The target is arsenate reductase from a Saprospirales bacterium.

Target sequence: MNKIFYLSTCDTCKRILKEVQPNESIDLQDIKKLHITAAELDAIHEMVGGSYEDLMNKRARIYKLEGLKEKCLTEDNIKGWILKEYSMLKRPLAIIDGEVFTGNSKVTVADLKAKLSK

Starting nanobody, numbered sequentially like the target: QVQLQESGGGLVQAGGSLRLSCAASGNIGDIKNMGWYRQAPGKERELVASITSRGKPNYADSVKGRFTISRDNAKNTVYLQMNSLKPEDTAVYYCAASTEVGVGKGGLSERSVAYWGQGTQVTVSS

Computed backbone of the complex, before any changes:
């Protein structure tokens, strides 16, 4: 799987995609048009080796509206939220040659850019 | 705000074994991935092994089958069991920890390392 999940209405995602310059062999998937599937999310979670919470966008409007910061969510609850609400997926989310790059930190963007330049 | 303390280094004959430990203290709640880097004289620092918060290991090709990384989250400690040591394994070994997941292969790229230990010398004599 060589894919980048992104959100087309997110200026930060668009800026990062311009910066890292993915070539035509990388599948760019707009999560507003086609959200991540359960199988894809499970595979990425296994690659990351952490919590589903590590893949959650805690800045999403619904995260605040539902008071999720104050709740003790199980892994199944967190997975359910991400699958239900495309805005809850942390993005951009890139899987390149079995390596996962998630979020918009300077470190992550630099590592993704370096990976795509090889 | 996080301190990483290595132990277990030393001098060993080729074919021997050592076990490195790295204990994390301080504000450890932010730590995600942990692992070991090494640097031999005149060489670049390289990833040896990393382990995720749920215990998924990753190894450099040069150590696969000989080294085993493990993690005890209750003690906030990561271990590196080094078996069948070779003179080429001689280096200063550095404990490393990240506060982010999903950053490159093994989840512990050098750029992603937020905290480094001071290093422990491993010397393998022929």
């Amino acid at each position: 799987m060589n894919k980048i999940f992104y959100l087309s209405t997110c200026d930060t995602c668009k800026r990062i995609l311009k910066e890292v310059q993915p070539n035509e062999s990388i599948d760019l998937q707009d999560i507003k048009k086609l959200h991540i599937t359960a199988a894809e999310l499970d595979a990425i979670h296994e690659m990351v080796g952490g919590s589903y919470e590590d893949l959650m966008n805690k800045r999403a409007r619904i995260y605040k509206l539902e008071g999720l910061k104050e709740k003790c969510l199980t892994e199944d609850n967190i997975k359910g939220w991400i699958l239900k609400e495309y805005s809850m997926l942390k993005r951009p989310l890139a899987i390149i040659d079995g390596e996962v790059f998630t979020g918009n930190s300077k470190v992550t963007v630099a590592d993704l850019k370096a990976k795509l330049s090889k | 705000q996080v301190q990483l303390q290595e132990s277990g280094g030393g001098l060993v004959q080729a074919g021997g074994s050592l076990r490195l430990s790295c204990a994390a203290s301080g504000n450890i709640g932010d730590i995600k991935n942990m692992g070991w880097y090494r640097q031999a004289p005149g060489k670049e620092r390289e990833l040896v092994a990393s382990i995720t918060s749920r215990g998924k290991p990753n190894y450099a090709d040069s150590v696969k089958g000989r080294f085993t990384i493990s993690r005890d989250n209750a003690k906030n400690t990561v271990y590196l069991q080094m078996n069948s040591l070779k003179p080429e394994d001689t280096a200063v070994y550095y404990c490393a920890a990240s506060t982010e997941v999903g950053v490159g292969k093994g989840g512990l790229s050098e750029r992603s390392v937020a905290y480094w230990g001071q290093g422990t010398q491993v010397t393998v004599s022929s």

All structures here are models, and every effect on binding is a prediction drawn from them.

## Trial 1: G104Y

The binder's G104, in CDR3, makes a backbone hydrogen bond with target V100. With G104Y, the predicted binding outlook is positive, and the variant becomes the parent, the best design so far on which later mutations are made.

Y104 gives up that bond but packs against target E99, F101, D111 and K115. The ring probably helps by covering surface that glycine, having no side chain, leaves exposed.

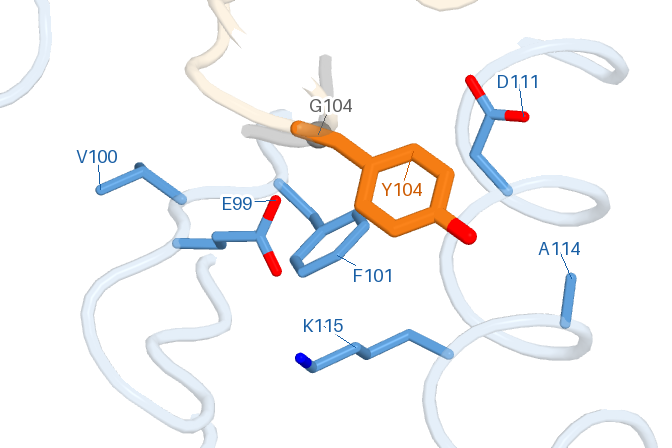
G104Y near target E99, F101, D111 and K115, with the old residue gray, the new side chain orange and target residues blue. The close-ups each come from a single predicted structure, whose polar contacts are dashed; the description keeps to bonds found in a majority of the models.

## Trial 2: V103Y and S112R

In CDR3, V103 packs against target V48 and pairs its backbone with V100, while S112 only grazes target V107 and D111. The variant carrying V103Y and S112R is predicted to bind more tightly than the parent, and both mutations are kept.

Y103 retains the backbone pairing and lies against target M47, G98 and V100. R112 packs on target V107, hydrogen-bonds to T108 and forms a salt bridge with D111. Broader packing and charge complementarity could each contribute.

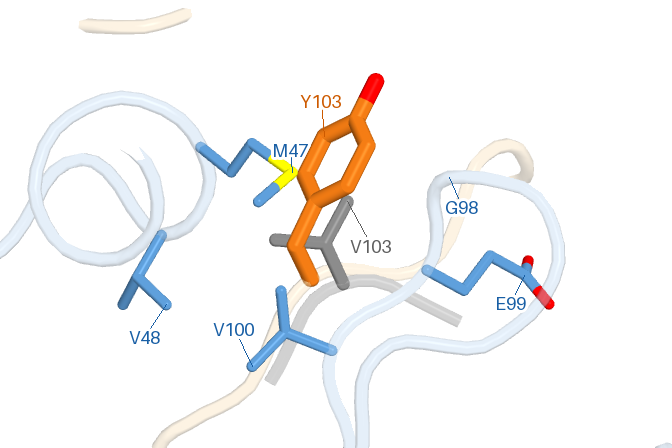
V103Y beside target M47, V48, G98 and V100.

## Trial 3: Y104S and S109L

The parent's Y104 rests on target F101, and its S109, also in CDR3, has no stable contact. Between the parent and the Y104S/S109L variant, the better predicted binder is the parent, by far.

S104 touches target E99 instead, and L109 just brushes it. In CDR2, the binder's R54 loses its contacts with target H45 and E46. Removing the aromatic ring is a plausible cause, though the leucine may share the blame.

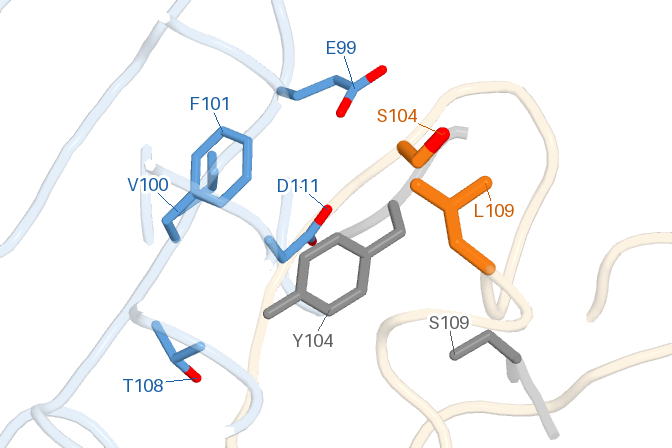
Y104S and S109L with target E99, F101 and D111.

## Trial 4: Y103F and R112S

The binder's Y103 lies against target M47, G98 and V100, and R112 engages target V107, T108 and D111. Together, Y103F and R112S greatly weaken modeled binding.

F103 only skims target V48 and V100, losing the backbone pairing, and S112 hardly reaches V107. Tyrosine's hydroxyl may help position the ring, but the simultaneous loss of a salt bridge prevents a firm conclusion.

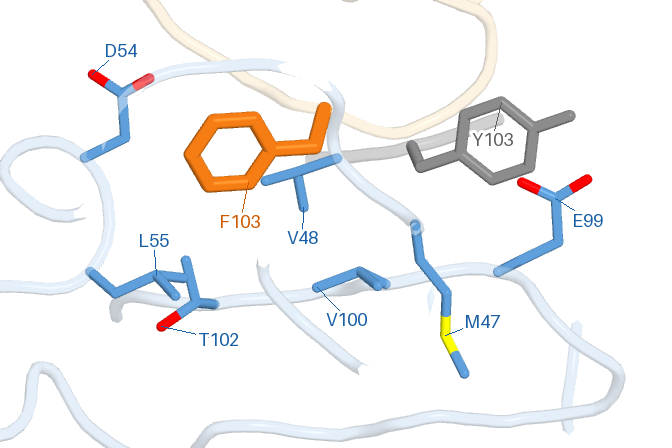
Y103F near target M47, V48 and V100.

## Trial 5: Y103N and R112F

Y103N replaces the ring lying on target M47, and R112F removes the charge paired with target D111. The predicted affinity trails far behind the parent's.

N103 packs against and hydrogen-bonds to target E99. F112 covers target V107, T108 and D111, but cannot reproduce arginine's polar bonds. Contact with the same patch seems insufficient here, although the change at 103 may also be responsible.

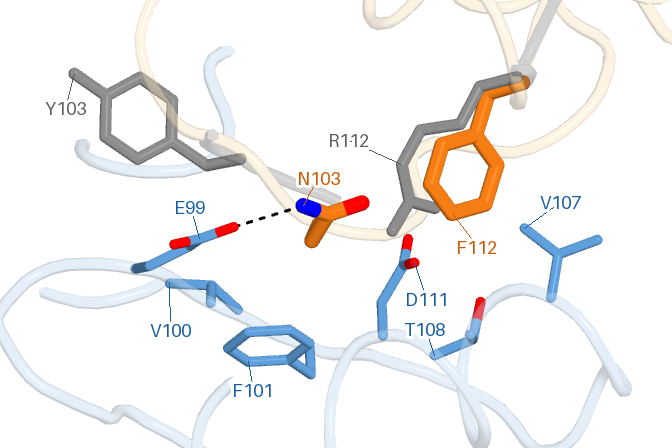
Y103N and R112F with target E99, V107, T108 and D111, the old binder overlaid on the new pose.

## Trial 6: Y103D and K105R

Alongside Y103 and its contact with target M47, the binder's K105 packs on target G98 and E99 and hydrogen-bonds to D97 and E99. Y103D with K105R points to a large loss of predicted affinity.

D103 keeps the backbone pairing with target V100, but leaves M47 and sits against E99, where like charges may repel. R105 barely reaches E99, so even this charge-preserving mutation accompanies lost contacts.

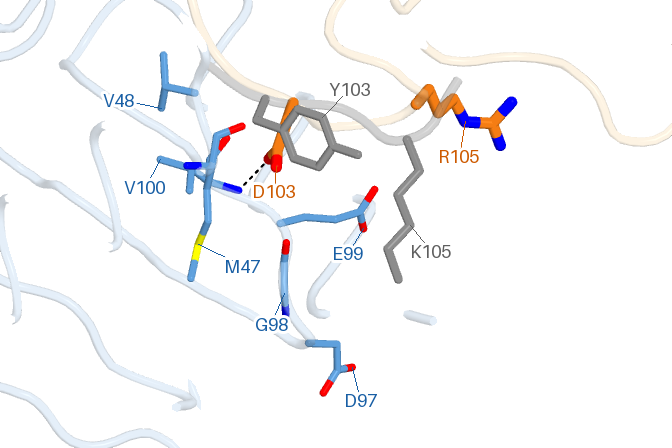
Y103D and K105R among target M47, D97, G98, E99 and V100.

## Trial 7: Y104S and R112S

These mutations shorten the binder's Y104, which rests on target F101, and R112, which bridges to target D111. The computed binding outlook is strongly negative.

S104 still touches F101, but S112 merely grazes target V107. The binder's Y103 now meets target V107, T108 and D111, suggesting that the loop settles differently without these large side chains.

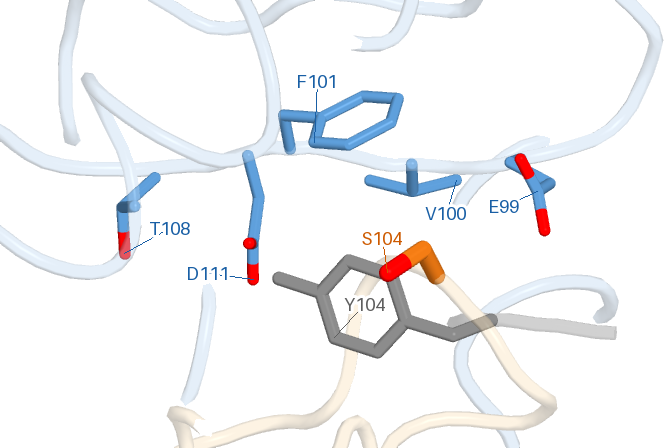
Y104S beside target E99, V100 and F101.

## Trial 8: N58F

The binder's N58, in CDR2, makes no lasting contact with the target. The N58F variant is expected to bind about as tightly as the parent, and is not carried forward.

F58 makes no lasting contact either. An aromatic ring presumably adds little without a surface to rest on.

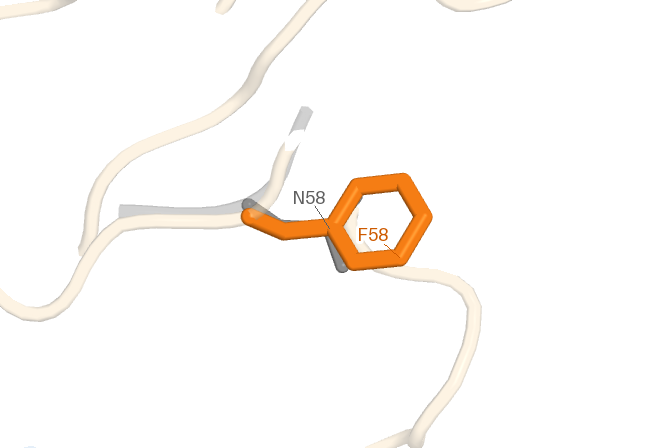
N58F, with no target residue close enough to draw.

## Trial 9: V101D and G102R

In CDR3, V101 packs against target D54 and T102, while G102 lightly touches target V48, V100 and T102. Of the parent and the V101D/G102R variant, the predictions heavily favor the parent.

The variant has no reliable modeled placement, so its contacts are unknown. Aspartate might be repelled by target D54, and arginine might crowd the space occupied by glycine.

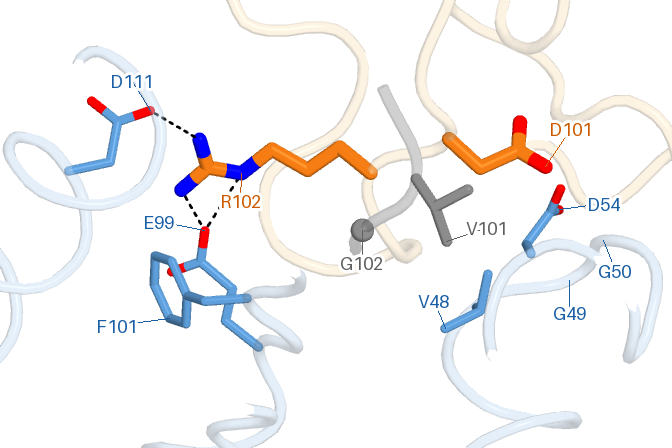
V101D and G102R with target V48, D54, E99 and F101.

## Trial 10: V101A and Y104S

The binder's V101 packs on target D54 and T102, and its Y104 on target F101. Trimming them with V101A and Y104S weakens predicted binding.

A101 still meets D54, and its backbone hydrogen-bonds to T102, but S104 only brushes target E99. Reduced packing is a likely explanation, though the cost cannot be divided between the mutations.

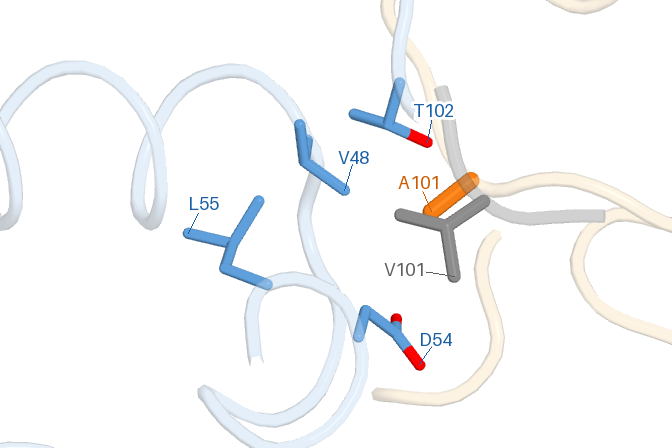
V101A near target V48, D54 and T102.

## Trial 11: G102S and R112L

The binder's G102 sits loosely by target V48, V100 and T102, while R112 bonds to target T108 and D111. The affinity predicted with G102S and R112L roughly equals that of the parent, which stays in place.

S102 hydrogen-bonds to the backbone of target T102, and L112 only skims target V107 and T108. The binder's Y104 gains packing and a hydrogen bond with D111. These additions may offset the lost salt bridge, so arginine at 112 appears replaceable in some settings.

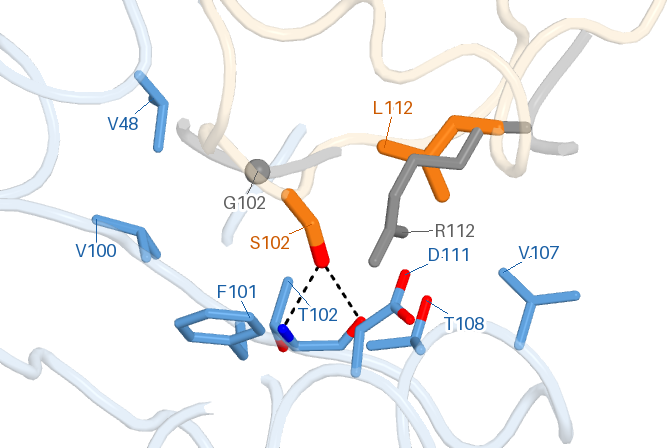
G102S and R112L with target T102, V107, T108 and D111.

## Trial 12: R112N

R112N alone changes the binder residue that spans target V107, T108 and D111. The models signal a large loss of affinity.

No dependable pose emerges. Because the mutation stands alone, it shows that this position matters to the prediction. Asparagine probably lacks the reach and charge to replace arginine when nothing else compensates.

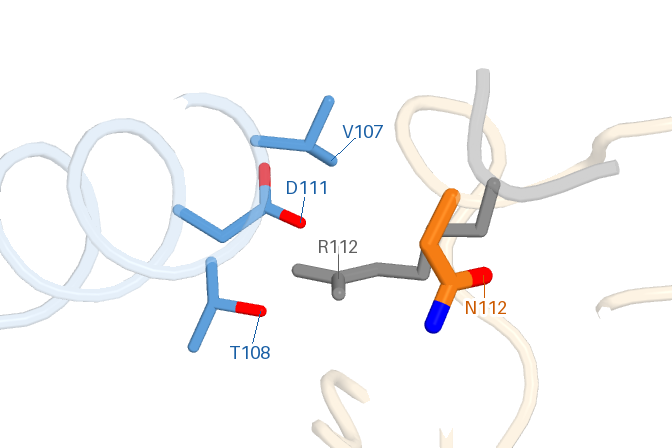
R112N beside target V107, T108 and D111.

## Trial 13: V101N and R112H

The binder's V101 lies against target D54 and T102, and R112 pairs with target D111. With V101N and R112H, the predicted outlook for binding is very poor.

The binder's position on the target becomes uncertain. Asparagine makes a nonpolar packing residue polar, and histidine is shorter than arginine and usually uncharged. Either could unsettle the interface.

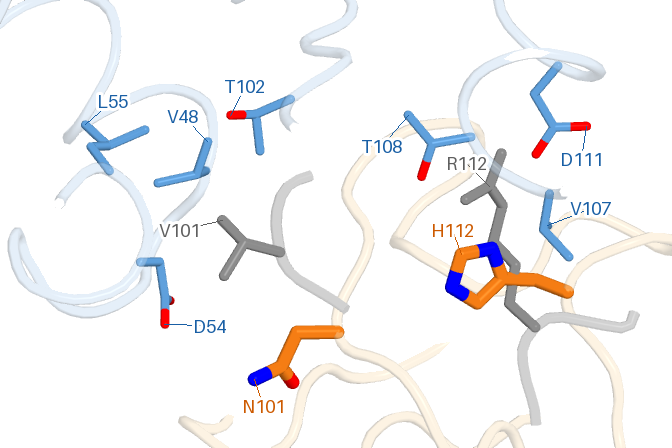
V101N and R112H with target D54, T102, V107 and D111.

## Trial 14: Y104N and R112S

Y104N removes the binder's ring from target F101, and R112S removes its charge from beside target D111. The variant is predicted to bind far less tightly than the parent.

Its pose is too uncertain to assign contacts. As in trial 7, small polar residues seem unable to replace these large side chains together.

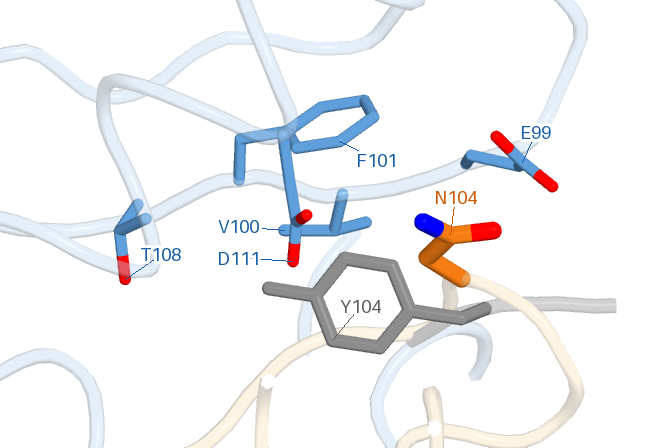
Y104N near target E99, V100 and F101.

## Trial 15: R54L and K105F

The binder's R54 contacts target H45, G49 and G50 and forms a salt bridge with E46. Its K105 runs along target D97, G98 and E99. Compared with the R54L/K105F variant, the parent is much the better predicted binder.

The models do not settle on a credible complex. Both mutations put hydrophobic groups where positive charges faced acidic residues and backbone, which probably suits these sites poorly.

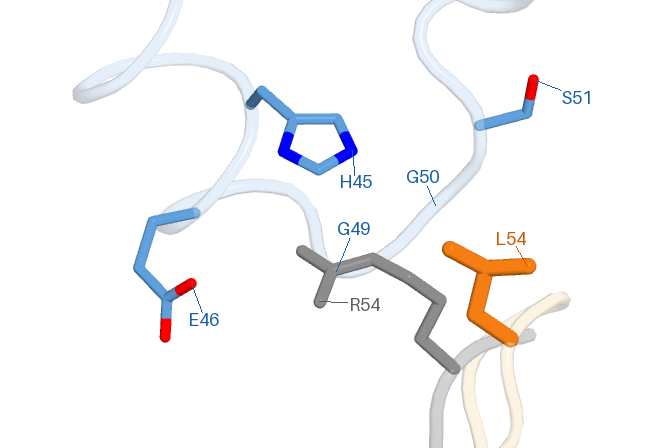
R54L beside target H45, E46, G49 and G50.

## Trial 16: I28T and S109T

Neither I28, in CDR1, nor S109, in CDR3, holds a steady contact with the target. Together, I28T and S109T strengthen predicted binding, and the variant becomes the parent.

T28 remains out of contact, whereas T109 packs against and hydrogen-bonds to target D111. The binder's Y104 regains target E99, D111 and K115, while Y103 loses some packing. Threonine's methyl may help seat its hydroxyl against D111, though an indirect contribution from T28 cannot be excluded.

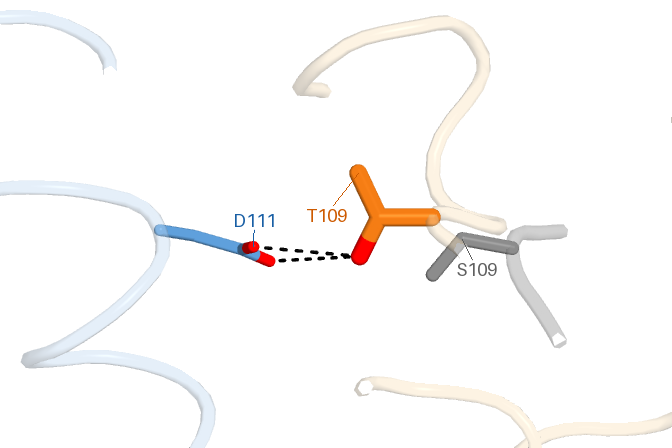
S109T next to target D111.

## Trial 17: Y103R and R111Y

In this parent, Y103 packs on target M47 and pairs its backbone with V100. The binder's R111 packs against target V107, A110 and D111, forming a salt bridge with the last. The affinity computed for Y103R with R111Y falls far short of the parent's.

R103 preserves the tyrosine's contacts and adds a hydrogen bond to the M47 backbone. Y111 still touches V107 and D111, but loses A110 and the salt bridge. That lost charge pairing is a plausible cause, although it is not tested alone.

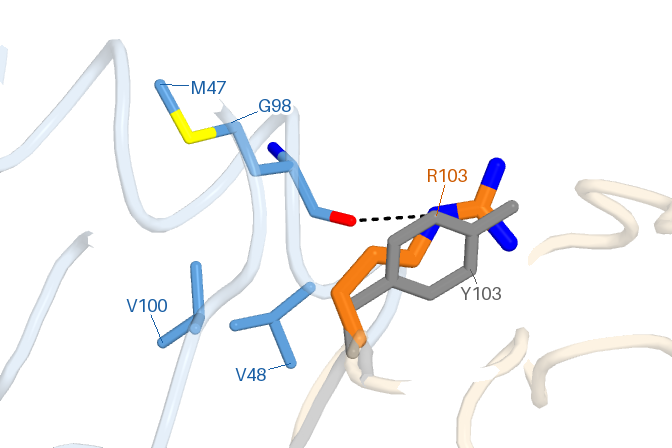
Y103R near target M47, V48 and V100.

## Trial 18: R54L and Y103F

The binder's R54 engages target H45, E46, G49 and G50, while Y103 holds target M47 and V100. R54L with Y103F signals a steep drop in predicted affinity.

L54 retains only packing on G50. F103 spreads over target V48, D54, V100 and T102 but loses its backbone pairing. The binder's K32 also loses its salt bridge to target D54, and its T52 a hydrogen bond to G49. The new packing apparently cannot repay these polar losses.

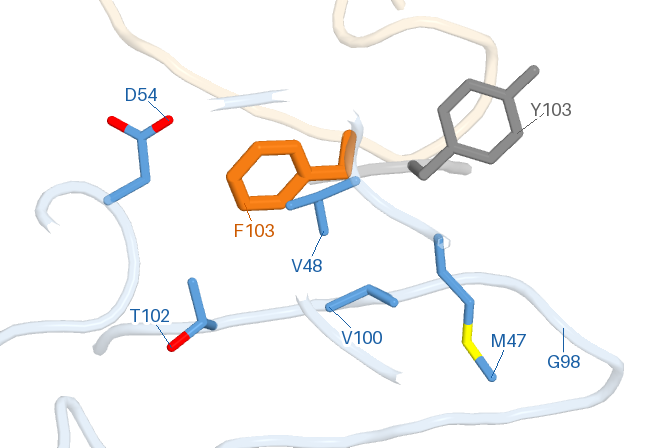
Y103F among target M47, V48, D54, V100 and T102.

## What the target wants

The best design overall comes from trial 16 and carries I28T, V103Y, G104Y, S109T and S112R. It is predicted to bind far better than the starting nanobody, with a confidently modeled interface.

Final sequence: QVQLQESGGGLVQAGGSLRLSCAASGNTGDIKNMGWYRQAPGKERELVASITSRGKPNYADSVKGRFTISRDNAKNTVYLQMNSLKPEDTAVYYCAASTEVGYYKGGLTERRVAYWGQGTQVTVSS

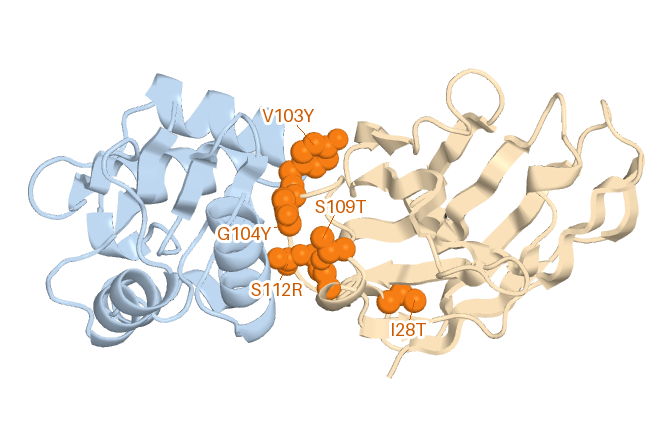
The final complex, with the target pale blue, the binder pale orange and side chains that differ from the start as orange spheres.

The predictions favor a CDR3 that pairs its backbone with the target strand around V100 and covers the neighboring surface with tyrosines: Y103 against target M47, and Y104 against target E99, F101, D111 and K115. Nonpolar V101 packs against target V48, D54 and T102. Around target D111, they favor the positive charges of R111 and R112 and the small hydroxyl side chain of T109.

Elsewhere, the favored design keeps the binder's K32 opposite target D54, R54 opposite target E46, and T52 and K56 bonded to the backbone of the target's M47 to G49 stretch. Its K105 stays beside target E99.

The predictions discourage small polar residues at binder position 104, replacing Y103, polar or acidic residues at 101, and removing salt bridges without compensating contacts. Added bulk away from the interface, as at 58, brings no evident benefit. Most of these preferences come from paired mutations, and only G104Y and R112N isolate a clear effect of one position.